# Meeting a greasy groove with an exposed loop on RuvA

The target is RuvA, the Holliday junction branch migration complex subunit, from a member of the Parcubacteria group. Its site poses a mixed chemical problem. Much of the surface is greasy, with I81, I89, V92, L98, I102 and V113 offering little except hydrophobic contact. Running through it is a glycine-rich loop, G80 to G82, whose backbone is open to hydrogen bonding, and around it sit charged residues such as R84, E91 and E105. A binder must cover the grease without leaving polar groups unsatisfied.

The binder is an 82-residue helical minibinder that meets this site mainly with helices 3 and 4. Everything below, structures and binding effects alike, is computed; nothing was measured.

Target sequence: MISHLEGKILDKNEKFFVIDVGGIGYKVFSHSGILAKIPNIGQTVKIWTHLYVREDAMDLYGFLNQEELDFFEMLISISGIGPRSALGILEVAPVSGLKQAIVSEDETFFTKVSGIGRKTAGQNGGFGKGRKI

Starting binder sequence: MSAEKARRMRKMLIRVLKEKAGLTEEQAREFIEAIESMPDDKIERLYEVLKEGAENGSLEKAIGIFKLALRVYREEKAKAQQ

Backbone model:
């Protein structure tokens, strides 16, 4: 739904920044590498976003380029991988290396373990197969 | 994060590599070296990935992604130090 924001930085901390777009402040979560690159308060930035919607929450996750957003969205499509874990992975390893590793011999790994791609709702229902945490 | 907490997190990550990751001895040694040299904040990120996987019944998938991130981190670090 919301995939891109352009506006002025109102606030930032170690977990998120706030961007003012036409008088609306959007709270955007990012990993530490992105937060270090977010400009100072009052400066304008362009952010690619993912709106993560749950039953009782709507959270925006932000990235400085579309490539990183696309990879984040692929990661959260894996059953059992949430947005915080996906941000953590992207903080540890750059998208370019991760994509290269998937295209090489490791692409079959993701397919076999997670069913990455256009798998059915059965992937989301895996939690109900008798294993609960 | 305290140095003691980071040491415990590293120990847990190394145990997962040795016991649950299906690695050759050489692969495990290389990943353990990466864990030992990685900054504490990145260790915490990887620890939380495995913790989330364990809590939601998806530990095997979390281990797979953990291994991928470690390999890429090692490769990027090696390029930066050439």
């Amino acid at each position: 739904m919301i995939s891109h924001l352009e506006g002025k930085i109102l606030d930032k901390n170690e977990k998120f920044f706030v961007i003012d777009v036409g008088g609306i402040g959007y709270k955007v979560f990012s990993h530490s590498g992105i937060l270090a690159k977010i400009p100072n308060i009052g400066q304008t930035v362009k952010i690619w976003t993912h709106l993560y919607v749950r039953e009782d929450a709507m959270d925006l996750y932000g990235f400085l380029n579309q490539e990183e957003l696309d990879f984040f969205e692929m990661l959260i499509s894996i059953s059992g991988i949430g947005p915080r874990s996906a941000l953590g992975i992207l903080e540890v390893a750059p998208v370019s290396g991760l994509k290269q590793a998937i295209v090489s011999e490791d692409e079959t790994f993701f397919t076999k373990v997670s069913g990455i791609g256009r798998k059915t709702a059965g992937q989301n229902g895996g939690f109900g197969k008798g294993r609960k945490i | 994060m305290s140095a003691e907490k980071a040491r415990r997190m590293r120990k847990m990550l190394i145990r997962v590599l040795k016991e649950k990751a299906g690695l050759t001895e050489e692969q495990a040694r290389e990943f353990i070296e990466a864990i030992e040299s990685m900054p504490d904040d990145k260790i915490e990120r990887l620890y939380e990935v495995l913790k989330e996987g364990a809590e939601n019944g998806s530990l095997e998938k979390a281990i797979g992604i953990f291994k991928l991130a470690l390999r890429v981190y090692r490769e990027e670090k090696a390029k930066a130090q050439q």

## Helix 2 and the start of helix 4

The first trial made the edit E30K on the binder's helix 2, replacing an acid with a base. E30 had no steady contact with the target. The model said E30K strengthened the interface, and the edit was carried forward. K30 touched nothing on the target either. Small shifts appeared elsewhere: K61 moved from the target's V113 to I78, and K79 gained a hydrogen bond to Q100. These contacts don't clearly explain the gain.

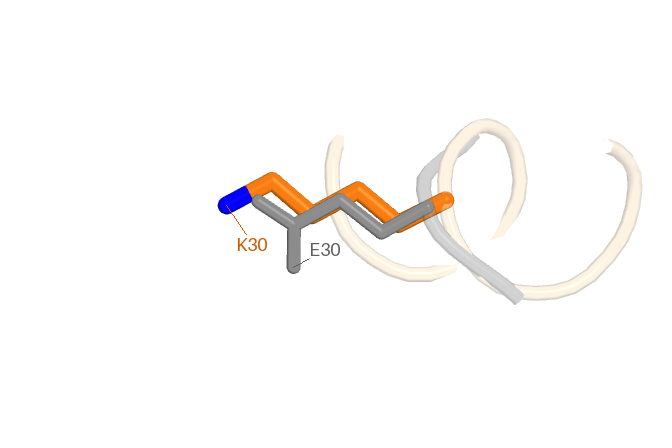
Close-up of E30K, old side chain in gray and new one in orange; no target residue (these would be blue) is close enough to be drawn. Dashes in these pictures mark polar contacts in a single prediction; the text goes by what most predictions agree on, which may be fewer bonds.

The next trial was S58A, at the start of helix 4. S58 sat at the edge of contact with the target's S79 and G80. The S58A variant was predicted to bind more tightly than the current lead, and it became the new one. A58 now rested against G80, and K61 recovered V113, while K79 lost its bond to Q100. A likely reason is that a small nonpolar side chain suits this tight spot better than a hydroxyl with no partner on the target.

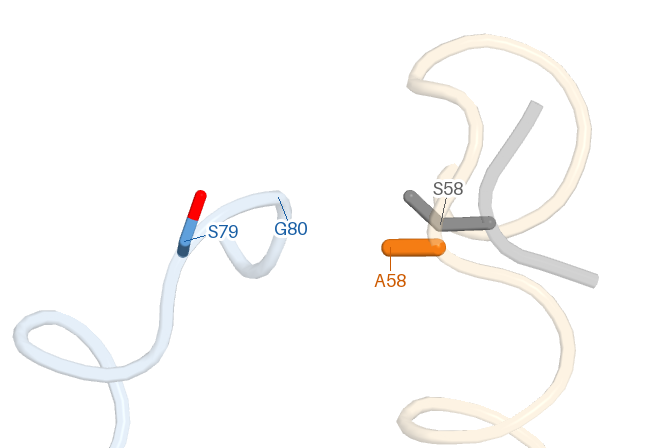
Close-up of S58A with the target's S79 and G80.

## Helix 3 and the loop before it

E52, on helix 3, faced the glycine loop, with hydrogen bonds to the backbone of the target's G82 and to S85. The edit E52D kept the acid but shortened its side chain. The interface after E52D was predicted to be much less stable, so the lead stood. D52 held on to S85 but lost G82. The shorter side chain probably could not serve both partners.

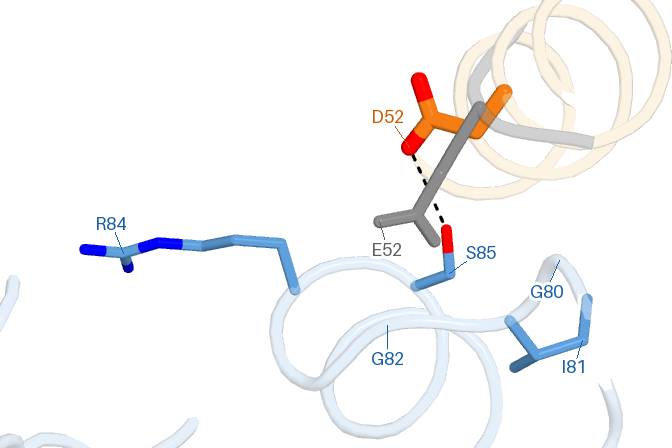
Close-up of E52D with the target's G80, I81, G82, R84 and S85.

M38 lies in the loop before helix 3, where it made only marginal contact with the target's V92. The edit was M38V. Given that change, the variant was expected to fall far short of the current lead, and it was set aside. V38 had no steady contact, and nearby K42 lost its hydrogen bond to the backbone of E91. Valine's smaller size may have cost the contact with V92, though so marginal a contact hardly accounts for so large a drop.

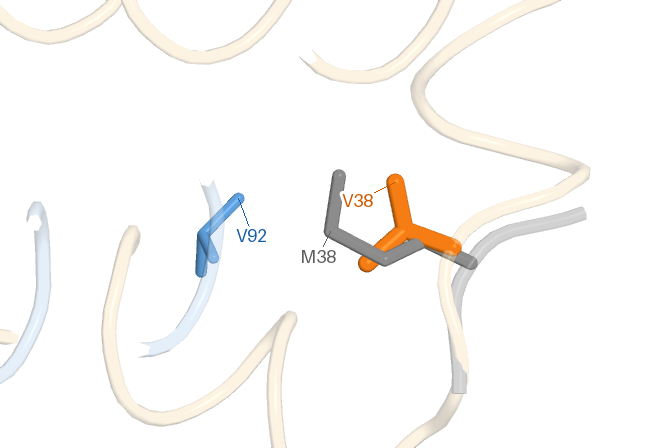
Close-up of M38V with the target's V92.

## Along helix 4

K61 lay against the target's I78 and V113. The edit K61W put a large aromatic ring there. Its predicted effect on binding was negative, and the lead was kept. W61 actually reached more of the target: L75, I78, I81, F110 and V113. Yet A58 lost G80, I65 lost I81 and A69 lost I89. The ring's bulk plausibly disturbed neighbors that had been well placed, so more contact at one position did not mean a better interface.

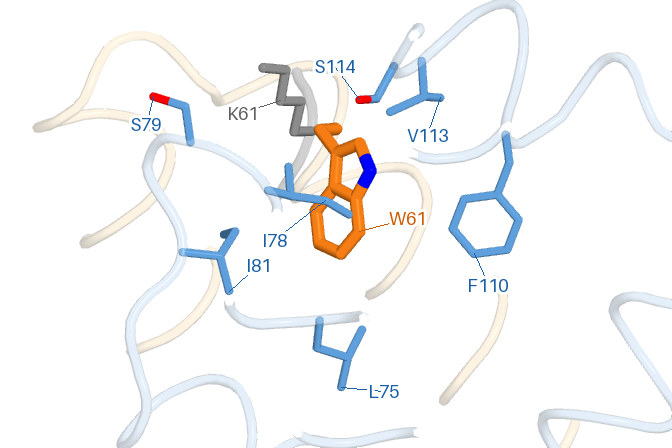
Close-up of K61W with the target's L75, I78, S79, I81, F110, V113 and S114.

V72 sat in the greasy heart of helix 4's contact, touching the target's A93, P94, G97 and L98. The edit V72E placed an acid there. Predicted affinity for the variant went down steeply, and the edit was dropped. The model could not settle on a reliable placement for E72, so its contacts can't be read. Burying a charge among nonpolar residues is the likely cost.

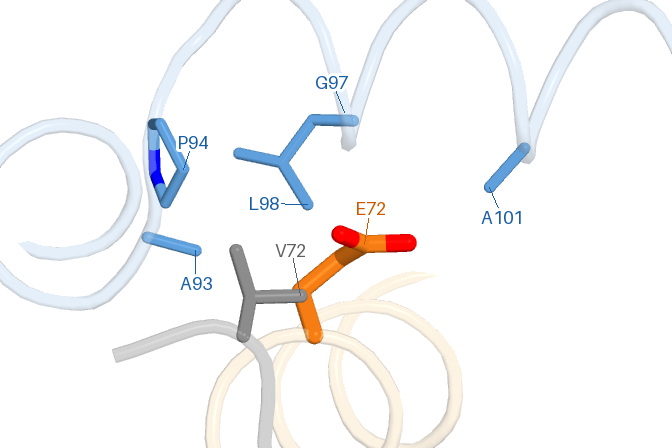
Close-up of V72E with the target's A93, P94, G97, L98 and A101.

E60, near the start of the same helix, had no steady contact with the target. The edit E60R reversed its charge. The model said this left the interface about as strong as before, so the lead did not change. R60 found no steady partner either, which fits a position that contributes little directly.

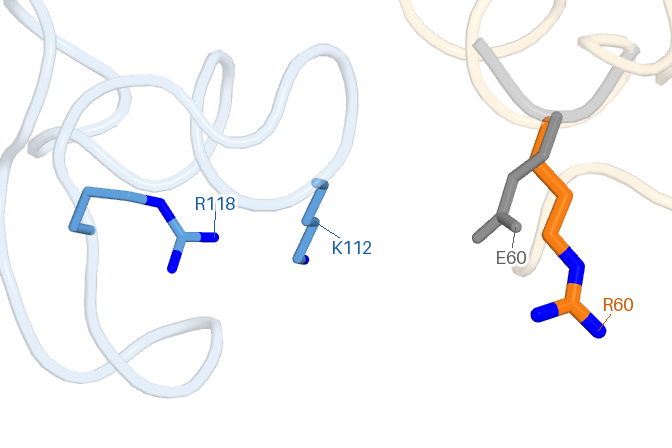
Close-up of E60R with the target's K112 and R118.

E76, farther along helix 4, rested against the target's P94. The edit E76I exchanged the acid for a greasy side chain. The variant was predicted to bind far less tightly than the current lead, which stayed in place. I76 still met P94, but K61 lost V113 and A69 lost I89. Losing the negative charge may matter, although no contact shows what that charge was doing.

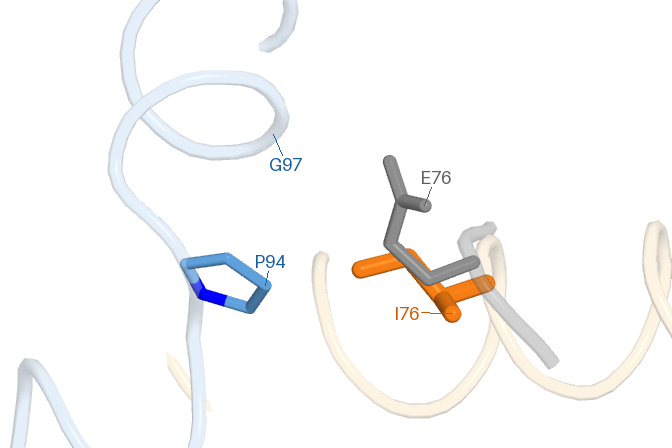
Close-up of E76I with the target's P94 and G97.

L68 reached the target's L98, I102 and F109. The edit L68I kept the side chain greasy and the same size but changed its branching. The interface was predicted to be less stable, and the edit was not kept. I68 touched D106 and F109 instead, giving up L98 and I102. The change of shape probably cost a good hydrophobic fit.

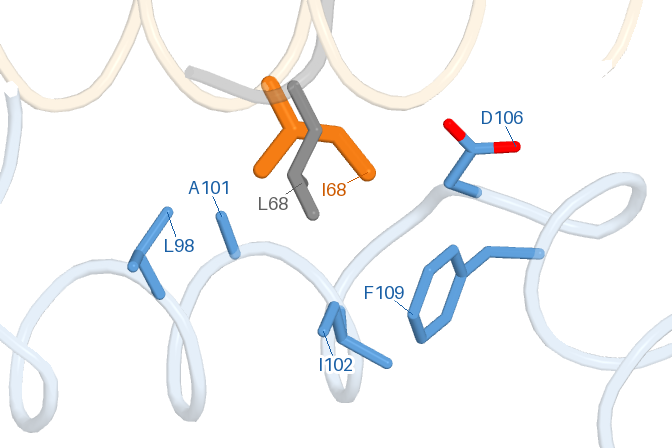
Close-up of L68I with the target's L98, A101, I102, D106 and F109.

V72 came up again, still against A93, P94, G97 and L98, this time with the edit V72Y, a large aromatic carrying a hydroxyl. The variant was expected to fall far short of the current lead, so V72 remained. As with E72, the placement of Y72 was unreliable. Tyrosine is much larger than valine, and this closely packed spot probably had no room for it.

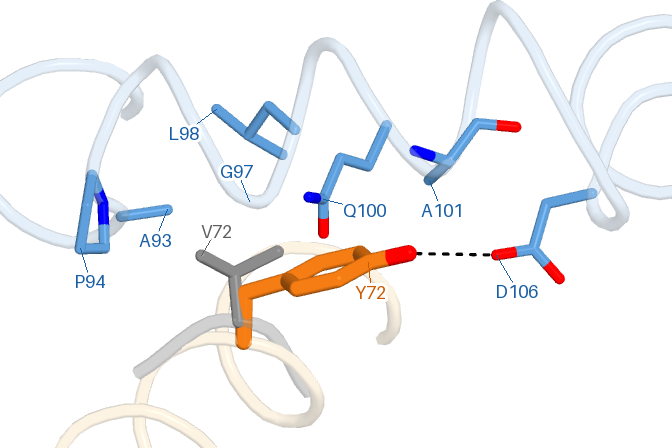
Close-up of V72Y with the target's A93, P94, G97, L98, Q100, A101 and D106.

## Helices 3 and 4 around I89, E91 and V92

E52, with its hydrogen bonds to the backbone of G82 and to S85, was next edited to glutamine. E52Q keeps the length and removes the charge. Its predicted effect on binding was strongly negative, and the lead held. Q52 kept S85 and lost G82, just as D52 had. Taken together, the two edits suggest that this position needs glutamate's length and its charge.

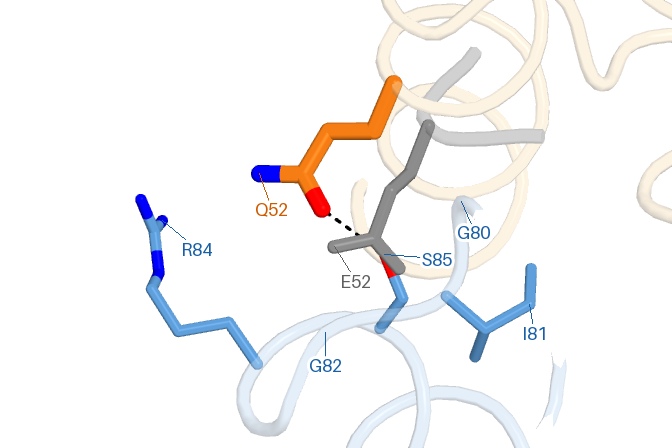
Close-up of E52Q with the target's G80, I81, G82, R84 and S85.

A69 touched the target's I89 from helix 4. The edit A69G removed its only side-chain carbon. Predicted affinity went down, and the edit was left out. G69 made only fleeting contact with I89, V92 and A93. On helix 3, E48 gained a salt bridge with R84, but V49 shifted from I89 to G88. The missing methyl group probably left I89 less well covered, and the new salt bridge did not make up for it.

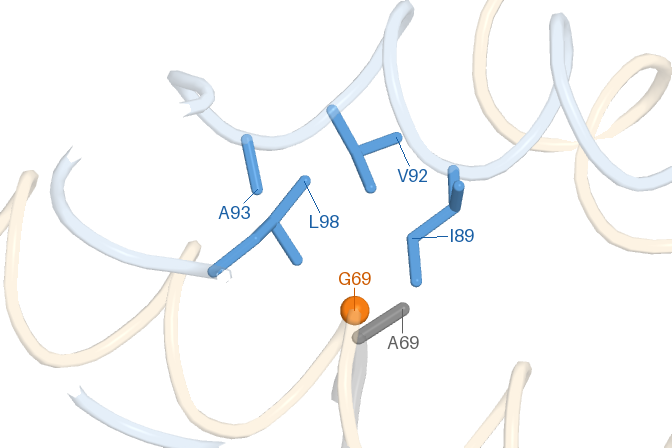
Close-up of A69G with the target's I89, V92, A93 and L98.

Y73 lay against the target's V92. The edit Y73V swapped an aromatic ring for a small greasy side chain. The model said the interface stayed about as strong, and the lead was unchanged. V73 still covered V92, which may be all this position has to do. K42 lost its bond to the E91 backbone here too, without a predicted penalty, so that loss alone is unlikely to explain the drop with M38V.

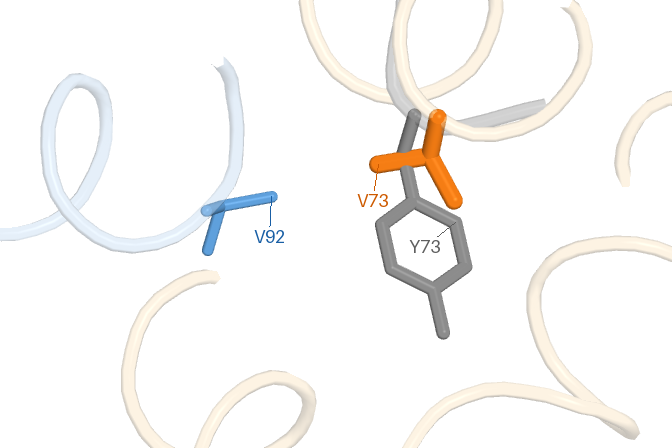
Close-up of Y73V with the target's V92.

K42, on helix 3, combined a hydrogen bond to the backbone of the target's E91 with contact along V92. The edit K42W kept bulk and removed the charge. The variant was predicted to bind far less tightly than the current lead and was not adopted. W42 had no dependable placement. A bulky ring cannot replace lysine's positive charge beside an acidic residue, which is a plausible reason.

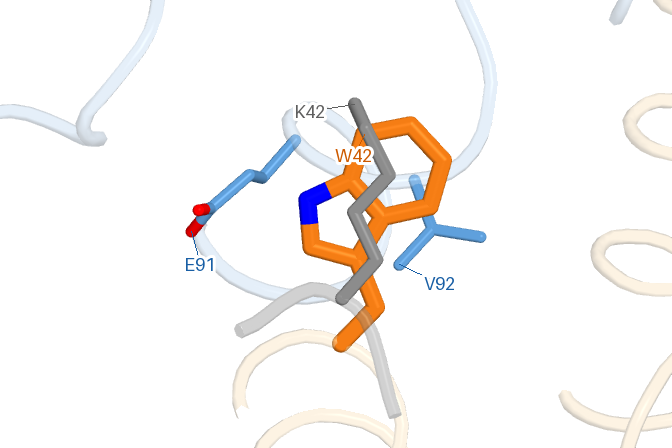
Close-up of K42W with the target's E91 and V92.

E76, in contact with P94, was then edited to arginine. The interface after E76R was predicted to be much less stable, and E76 was retained. R76 still touched P94, so the listed contacts don't explain the loss. What E76R shares with E76I is the removal of a negative charge.

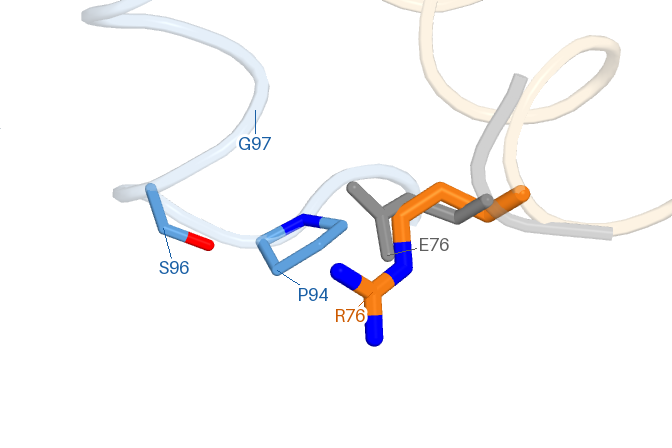
Close-up of E76R with the target's P94, S96 and G97.

K42 was tried once more, as K42M, a flexible and greasy side chain without the charge. The variant was expected to fall far short of the current lead, which again went forward unchanged. M42 kept V92 but lost the hydrogen bond to E91's backbone. Greasy contact alone was apparently not enough here.

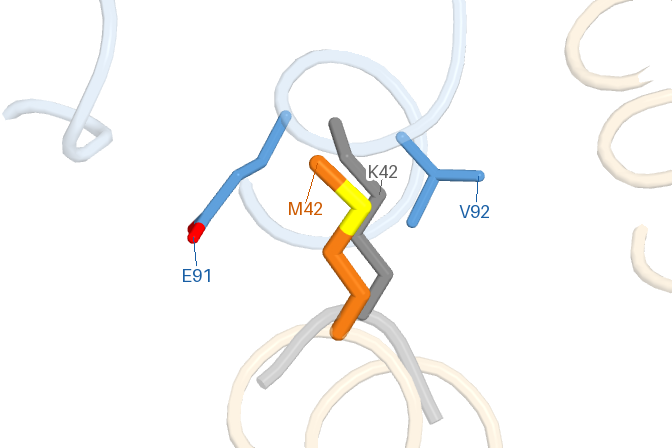
Close-up of K42M with the target's E91 and V92.

## The far side of helix 4 and helix 1

R71 formed a salt bridge with the target's E105 and lay along it. The edit R71Q left a polar but neutral side chain. Its predicted effect on binding was negative, so R71 stayed. Q71 had no steady contact, while L68 picked up F110. Loss of the charge pairing is the likely reason.

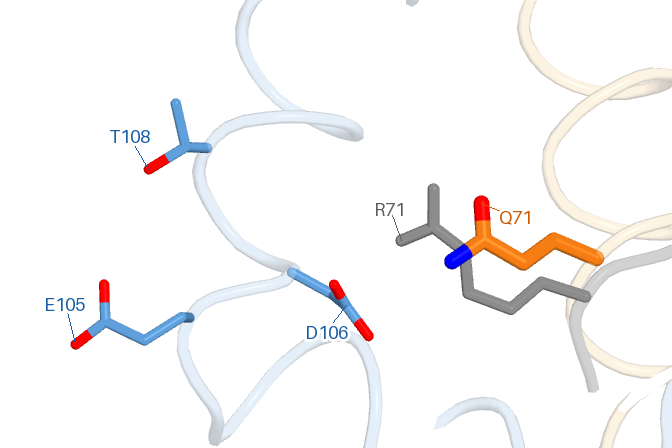
Close-up of R71Q with the target's E105, D106 and T108.

M12, on helix 1, had no steady contact with the target. The edit M12Y introduced an aromatic ring. Predicted affinity went up, and the edit joined the lead. Y12 did not touch the target either. L68 gained A101, but it had done so with K61W and Y73V without any predicted benefit, so the contacts leave this gain unexplained.

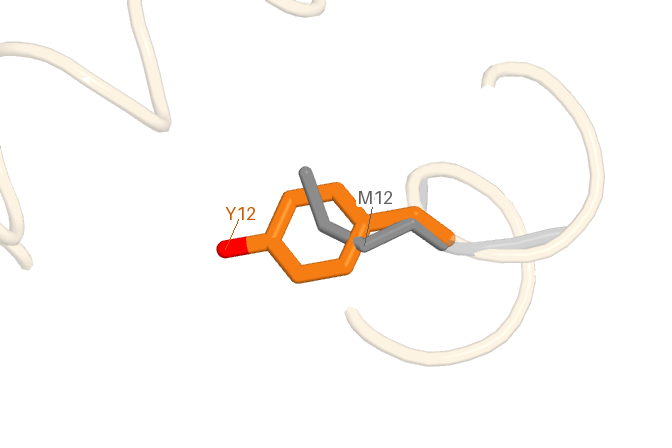
Close-up of M12Y; no target residue is close enough to be drawn.

## The finished interface

The overall best design carries E30K, S58A and M12Y, and it was predicted to bind far better than the starting design.

Final binder sequence: MSAEKARRMRKYLIRVLKEKAGLTEEQARKFIEAIESMPDDKIERLYEVLKEGAENGALEKAIGIFKLALRVYREEKAKAQQ

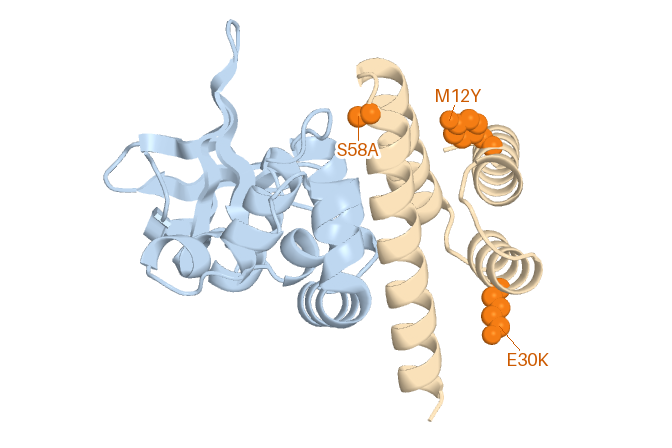
The whole final complex, target pale blue and binder pale orange, with the side chains that differ from the start as orange spheres.

## What this target wants from a binder

The predictions favor a binder that matches each part of the site with its own chemistry. Facing the glycine loop, position 52 calls for glutamate: both a shorter acid and a neutral side chain of equal length lost G82 and fared far worse. Position 58 favors a small nonpolar residue against G80.

Beside E91 and V92, position 42 favors lysine, which supplies charge as well as greasy contact. Position 71 favors a positive charge to pair with E105. Position 76 favors glutamate over isoleucine or arginine, for reasons the contacts don't reveal.

In the greasy center, fit matters as much as hydrophobicity. The predictions favor valine at 72, leucine at 68 and alanine at 69, and they advise against a charge or a large ring at 72. Position 61 favors lysine over tryptophan, despite the ring's wider reach. Position 73 is more tolerant, as long as V92 stays covered.

Away from the contact surface, E30K and M12Y were each predicted to help while E60R changed little, so such positions are worth testing, but without a ready rule for choosing the residue.